# Nanobody substitutions against an antibiotic biosynthesis monooxygenase

The target is an antibiotic biosynthesis monooxygenase from Actinomycetota, possibly a single domain of it. The site covers a helical stretch and the β-strands beside it, and the binder is a 124-residue nanobody (VHH).

Target sequence: MSGRIMFATMKTQPGKRAALVEAFAQMFESAAGEDGTLAYVLVEADDDPDTLYMWEHYTDQAAMDTHMASDALAALHGALGEYLADGGAVTGTIVRSI

Starting nanobody: QVQLQESGGGLVQAGGSLRLSCAASGRTSDLVSMGWFRQAPGKEREFVAAVTTKSGSTYYADSVKGRFTISRDNAKNTVFLQMNSLKPEDTAVYYCAGFTASFGISPGGKLFYWGKGTQVTVSS

Predicted structure:
């Protein structure tokens, strides 16, 4: 598959990782209905109890823009503001996969 | 990069009102919502209210529902918080916040942008 990939790192406030994971539940329900969202993967870091990673795969930029404009993502504003200490993302294109 | 500038804080008696403003500048097209958080001394930062930039949907913490109203001036990328029926427990530094869905993929960008805060003090 080709398309747009996003990798994100989210550093949570101390002790808030599980709460942020739970807050994402409705976003995952919404993302499952997004035709252009091919993968939406939330990952807990093994050795850092306050770190989450996100891996996202979209068919194209328009699909990524649709996801990013969704009401479900905007509804995370409160949880992200309360639980997130820092975060960032990078994007890219798949070169090789199996 | 988004810059957020709050104004309108101050000292007010219980039962009174204040209106906070937050102007966004820079790459404001990256924002999917704007809103307000507050932090009282010795307490964790608390969500107050938010408005989405596309649909205009509003969200409120239970502690402020019916007393606070968030609104947005679409033409000026400005968000307002009308705070009515203020109580001493509303005393806090109020922070404007902007949320981006891009997780800061622009050079120097961030998932979440914060203003410097404005003090609201409600005397009994």
């Amino acid at each position: 598959m080709s398309g747009r990939i996003m990798f994100a790192t989210m550093k949570t406030q101390p002790g808030k990782r599980a709460a942020l994971v739970e807050a994402f539940a409705q976003m995952f329900e919404s993302a499952a209905g997004e035709d252009g969202t091919l993968a939406y993967v939330l990952v807990e870091a093994d050795d850092d109890p306050d770190t989450l990673y996100m891996w996202e795969h979209y068919t194209d930029q328009a699909a990524m823009d649709t996801h990013m404009a969704s009401d479900a993502l905007a509804a995370l504003h409160g949880a992200l503001g309360e639980y997130l200490a820092d975060g960032g993302a990078v994007t890219g294109t798949i070169v090789r996969s199996i | 990069q988004v810059q957020l500038q709050e104004s309108g804080g101050g000292l007010v008696q219980a039962g009174g009102s204040l209106r906070l403003s937050c102007a966004a500048s820079g790459r404001t097209s990256d924002l999917v919502s704007m809103g307000w958080f507050r932090q009282a001394p010795g307490k964790e930062r608390e969500f107050v209210a938010a408005v989405t930039t596309k649909s205009g949907s509003t969200y409120y913490a239970d502690s402020v529902k019916g007393r606070f109203t968030i609104s947005r001036d679409n033409a000026k990328n400005t968000v307002f918080l009308q705070m009515n029926s203020l109580k001493p427990e509303d005393t806090a530094v109020y922070y404007c916040a902007g949320f981006t869905a891009s997780f800061g993929i622009s050079p120097g960008g961030k998932l979440f942008y914060w203003g410097k805060g404005t003090q609201v003090t409600v005397s009994s």

All structures and binding outcomes here are computed, and none comes from an assay. Residues are numbered sequentially along each chain rather than by an antibody scheme. Each variant is built on and compared with the reference, the best design so far.

## 1. Phe99→Gly + Gly104→Ile

Phe99→Gly + Gly104→Ile, both in the binder's CDR3, is predicted to strongly disfavor binding. Phe99 lies against target Leu73, His77 and Leu80, Gly104 has no steady contact, and the variant yields no reliable pose. Stripping away a hydrophobic side chain and stiffening the loop at a glycine could each be responsible. The starting design remains the reference.

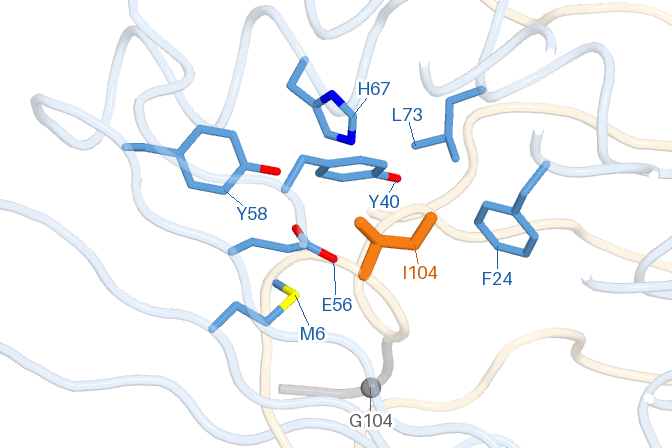
Gly104→Ile laid onto the earlier design's pose near target Met6, His67 and Leu73, with the old side chain gray, the new one orange and target residues blue. Only one of the repeated predictions is pictured each time, with dashes for its possible hydrogen bonds; only those that persist from model to model count as bonds in the text.

## 2. Phe112→Leu

What Phe112→Leu produces in the model is tighter binding. The CDR3 phenylalanine rests on target His77, Leu80 and Gly81, whereas leucine only grazes the last two. Less contact does not itself explain the gain, though a smaller hydrophobic group may let the surrounding interface settle. This variant becomes the reference.

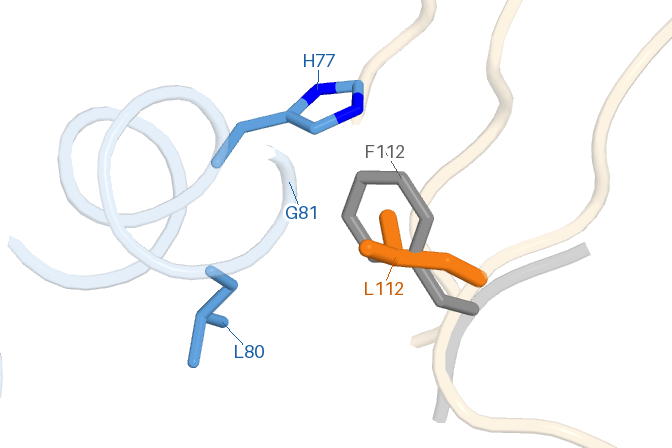
Phe112→Leu with target His77, Leu80 and Gly81.

## 3. Tyr59→Lys

Tyr59→Lys, in CDR2, is expected to make the nanobody bind about the same. Tyrosine leans on target Ala75, and lysine instead hydrogen-bonds to that residue's backbone. Binder Ser33 and Ala101 gain contact with target His77 and Met68, respectively. The exchange looks even, and the reference is unchanged.

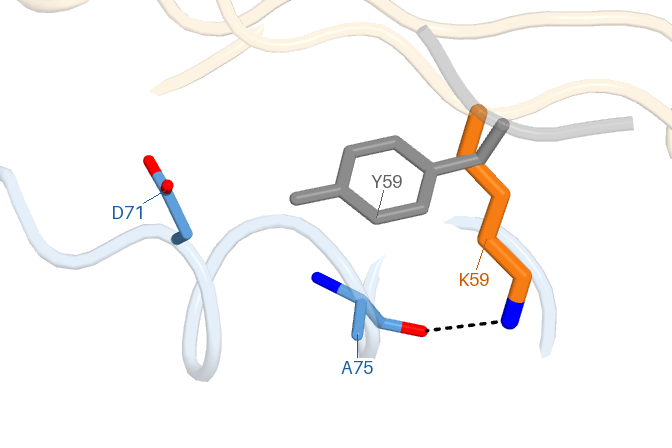
Tyr59→Lys with target Asp71 and Ala75.

## 4. Ser57→Arg + Ala101→Ile

The predicted verdict on Ser57→Arg + Ala101→Ile is an impaired binder. In CDR2, arginine turns a faint contact with target Asp71 into a salt bridge, but binder Ser55 loses its hydrogen bond to that aspartate. In CDR3, isoleucine presses against target Met68, which alanine only brushes. The salt bridge may merely displace an existing interaction, although either substitution could carry the cost. Neither is kept.

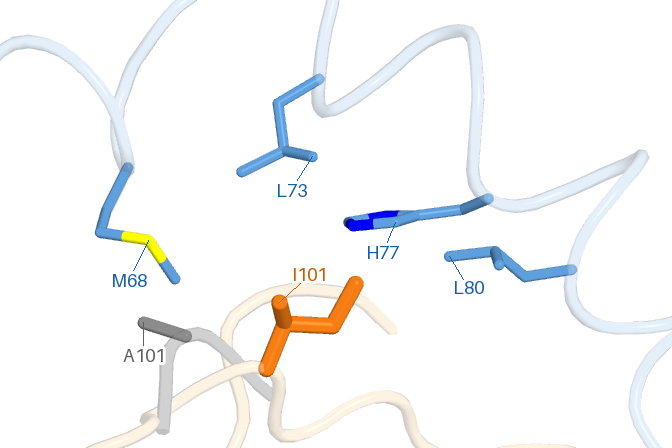
Ala101→Ile with target Met68, Leu73, His77 and Leu80.

## 5. Leu112→Glu

As far as modelled binding goes, Leu112→Glu is severely detrimental. Leucine sits lightly against target Leu80 and Gly81, and with glutamate no dependable complex emerges. A carboxylate here would probably shed water without finding a partner, so even a lightly contacting position can need a nonpolar side chain. Leu112 stays.

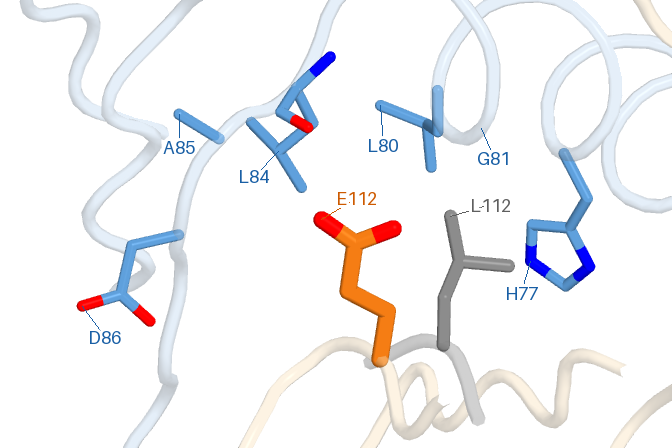
Leu112→Glu with target His77, Leu80, Gly81, Leu84 and Asp86.

## 6. Phe99→Met + Leu112→Asn

The predicted affinity of the Phe99→Met + Leu112→Asn variant sinks far below that of the reference. Phe99 covers target His77 and Leu80, with Leu112 also at the edge of Leu80, but the variant cannot be placed with confidence. Asparagine is the likelier cause, since it brings polarity where glutamate is poorly tolerated, though the pair does not isolate it. Both are dropped.

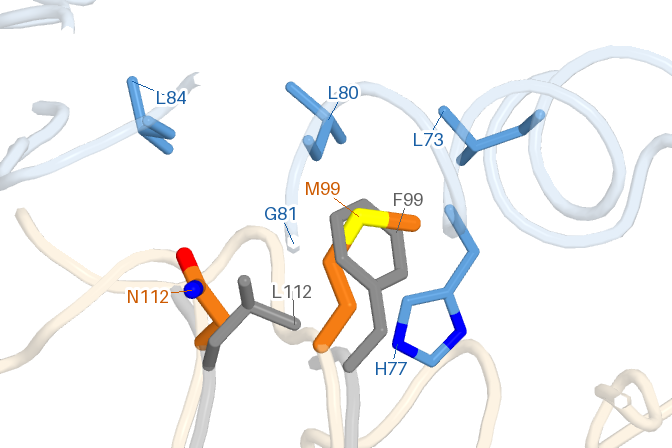
Phe99→Met + Leu112→Asn with target Leu73, His77, Leu80, Gly81 and Leu84.

## 7. Tyr59→Lys + Phe99→Leu

Tyr59→Lys + Phe99→Leu favors binding in the prediction. Leu99 retains the ring's contacts with target His77 and Leu80 and adds Leu73, while Lys59 lies along target Ala74 as well as Ala75. Binder Val32, Ser33 and Ala50 gain contacts on the same helix, although Ser55 loses its bond to target Asp71.

Because Tyr59→Lys alone is neutral on this same reference, the gain probably comes from Leu99, whose branched side chain may fit the helix better than a flat ring. Both substitutions enter the reference.

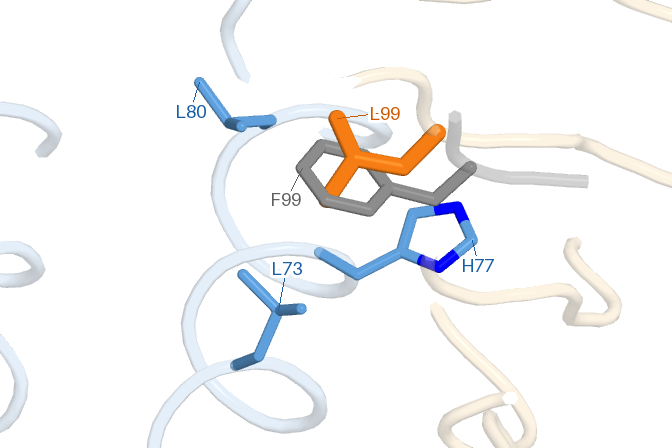
Phe99→Leu with target Leu73, His77 and Leu80.

## 8. Leu99→Met

Leu99→Met leaves computed binding essentially unaltered. Methionine keeps target Leu73 and His77 but lets go of Leu80, and binder Ser55 switches its hydrogen bond from the target's Ala69 backbone to Asp71. A flexible hydrophobic chain seems acceptable here, which points further toward Asn112 as the problem in variant 6. The reference keeps Leu99.

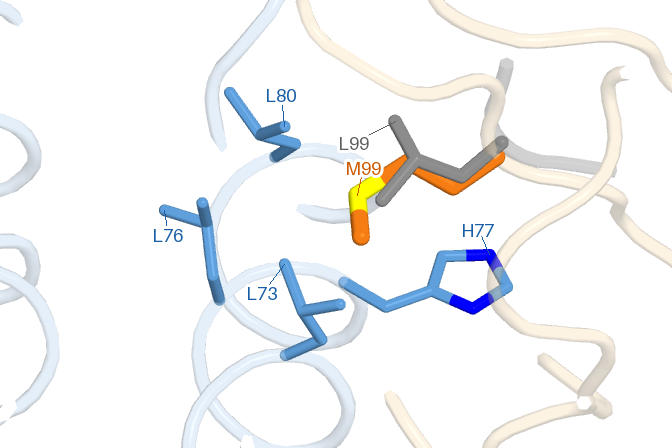
Leu99→Met with target Leu73, Leu76, His77 and Leu80.

## 9. Gly98→Thr + Ala101→Val

Gly98→Thr + Ala101→Val, both in CDR3, is predicted to make the nanobody bind better. Threonine, like glycine, only skims target His77, while valine extends alanine's contact with target Met68 to include Met6. Binder Phe103 gains target Met64 and leaves Ala89, and binder Phe37 loses target Glu82.

Valine may fill a hydrophobic space between Met6 and Met68, and threonine may steady the loop, but their contributions are not separated. The pair is carried forward.

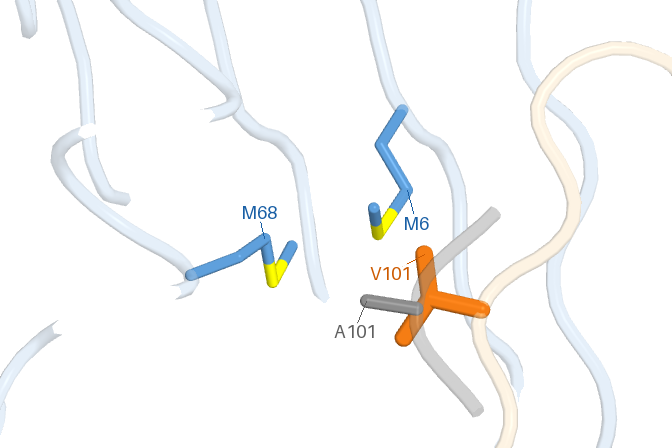
Ala101→Val with target Met6 and Met68.

## 10. Lys110→Leu + Leu111→Asn

For Lys110→Leu + Leu111→Asn, the computed verdict is an impaired binder. In the reference CDR3, Lys110 forms a salt bridge with target Asp86. Leu111 nestles against target Leu84, Gly87 and Gly88, with a backbone-to-backbone hydrogen bond to Gly87.

In the variant the pose shifts, Leu110 meets target Leu73, and Asn111 holds no steady contact. The new hydrophobic contact apparently cannot replace the lost hold on the strand. The reference stands.

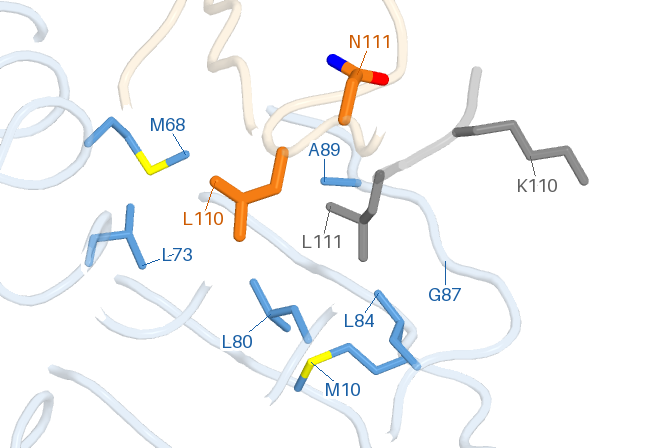
Lys110→Leu + Leu111→Asn with target Leu73, Leu80, Leu84, Gly87 and Ala89.

## 11. Leu99→Glu + Phe103→Leu

For predicted binding, Leu99→Glu + Phe103→Leu is highly detrimental. Leu99 spans target Leu73, His77 and Leu80, Phe103 lies against target Gln61 and Met64, and the variant finds no credible pose. Burying a charge on the largely hydrophobic helix face is the more obvious liability, though losing the ring at 103 may contribute. Neither is retained.

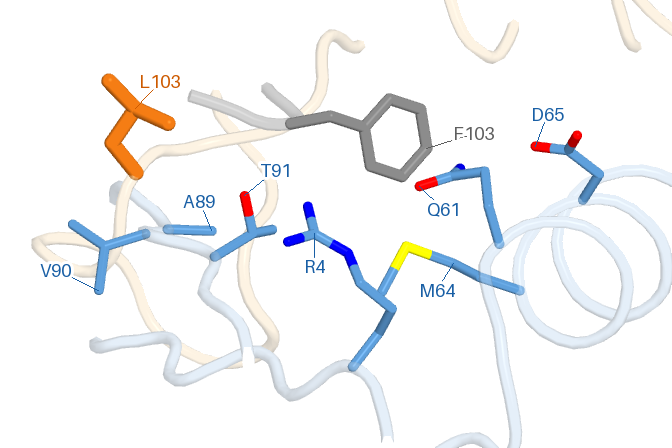
Phe103→Leu laid onto the earlier design's pose, with target Gln61, Met64, Ala89 and Thr91.

## 12. Met34→Gln

With Met34→Gln, in CDR1, predicted affinity stays about level with the reference. Both residues make only glancing contact with target His77. This side chain usually points into a nanobody's core, which may be why the interface hardly registers the change. Met34 stays.

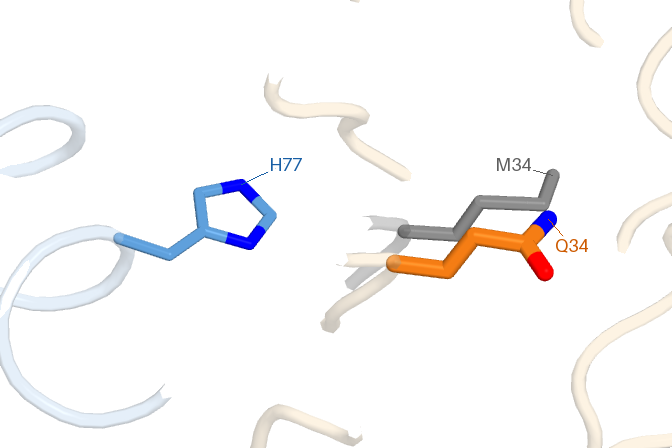
Met34→Gln with target His77.

## 13. Ser33→Thr

Ser33→Thr, in CDR1, disfavors binding in the model. Threonine preserves serine's hydrogen bond and close contact with target His77, and also reaches Leu73. Elsewhere, binder Ser57, Ser102 and Leu111 gain contacts, while Phe103 loses target Met64. These changes do not clearly explain the decline, although the extra methyl group may crowd a close fit. Ser33 is retained.

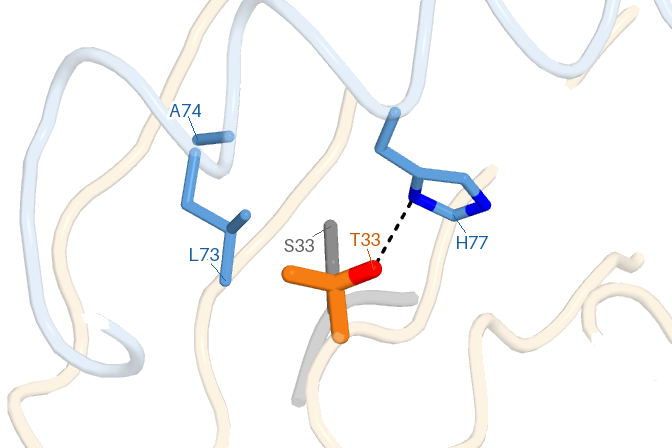
Ser33→Thr with target Leu73, Ala74 and His77.

## 14. Ala50→Ile + Ser57→Arg

What Ala50→Ile + Ser57→Arg produces is much weaker predicted binding. In CDR2, isoleucine meets the same target residues as alanine, Ala74 and His77, and arginine replaces serine's hydrogen bond to target Asp71 with a salt bridge. Binder Leu99 loses target Leu80.

Bulk at 50 may prop the helix away from the binder. Arg57 also appears in the weakened variant 4, but is never tested alone. The reference is unchanged.

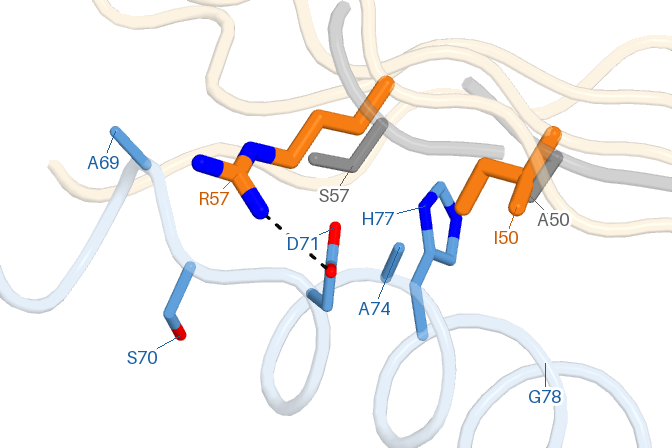
Ala50→Ile + Ser57→Arg with target Asp71, Ala74, His77 and Gly78.

## 15. Ser33→His + Ala50→Pro

Ser33→His + Ala50→Pro is expected to make the nanobody bind far worse. Histidine touches target Leu73, Ala74 and His77, but its hydrogen bond goes to the Met68 backbone in place of His77. Proline leaves target His77 and scarcely reaches Ala74. Binder Val32, Thr52 and Ser55 all lose contacts.

An oversized residue at 33, a strand distorted by proline, or both could unseat these loops. Both substitutions are discarded.

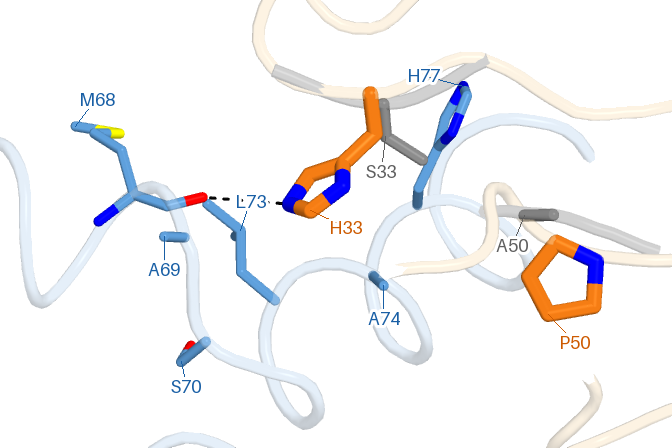
Ser33→His + Ala50→Pro with target Met68, Leu73, Ala74 and His77.

## 16. Leu99→Tyr + Val101→Ala

The prediction for Leu99→Tyr + Val101→Ala is a severely impaired binder. Tyrosine keeps target Leu73 and Leu80 but loses His77, and alanine keeps target Met68 but loses Met6. The binder also gives up the Lys110 salt bridge to target Asp86 and contacts at Ala50 and Leu112. A larger, hydroxyl-bearing ring may fit poorly while alanine leaves a gap, though their shares are unresolved. The reference stands.

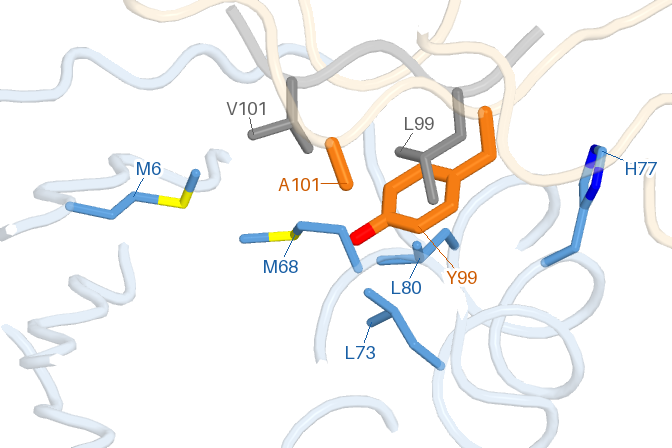
Leu99→Tyr + Val101→Ala with target Met6, Met68, Leu73, His77 and Leu80.

## The final design and what the target wants

The best design is variant 9, which carries Tyr59→Lys + Gly98→Thr + Phe99→Leu + Ala101→Val + Phe112→Leu. It is predicted to bind far better than the starting nanobody, with a confidently modelled interface.

Final sequence: QVQLQESGGGLVQAGGSLRLSCAASGRTSDLVSMGWFRQAPGKEREFVAAVTTKSGSTKYADSVKGRFTISRDNAKNTVFLQMNSLKPEDTAVYYCATLTVSFGISPGGKLLYWGKGTQVTVSS

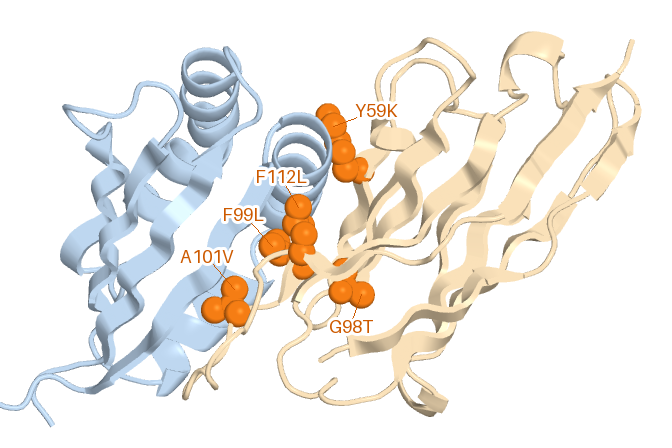
The whole final complex, with the target pale blue, the binder pale orange and the side chains that differ from the start as orange spheres.

The predictions favor medium-sized hydrophobic side chains against the target's Leu73, His77, Leu80 and Leu84: leucine or methionine at binder position 99, and leucine at 112. They also favor Val101, against target Met6 and Met68, when paired with Thr98. Binder framework residues Phe37, Phe47 and Trp114 cover the helix around target Gly78 to Glu82, and Glu44 pairs with target Lys16, though none of these is varied.

Near target Ala74 and His77, the predictions favor small residues, with binder Ser33 supplying a hydrogen bond and Ala50 sitting close to the helix. They support keeping binder Ser57 beside target Asp71, and Lys110 and Leu111 as the hold on target Leu84 to Gly88. Binder positions 34 and 59 each tolerate the one alternative tried.

The changes to avoid, on these predictions, are charged or polar side chains at binder position 112 and added bulk at 33. Glycine, glutamate or tyrosine at 99, isoleucine or proline at 50, and arginine at 57 are also suspect, though each is tested only alongside another substitution. Throughout, side chains of suitable size and polarity fare better in the models than those that simply add a contact or a salt bridge.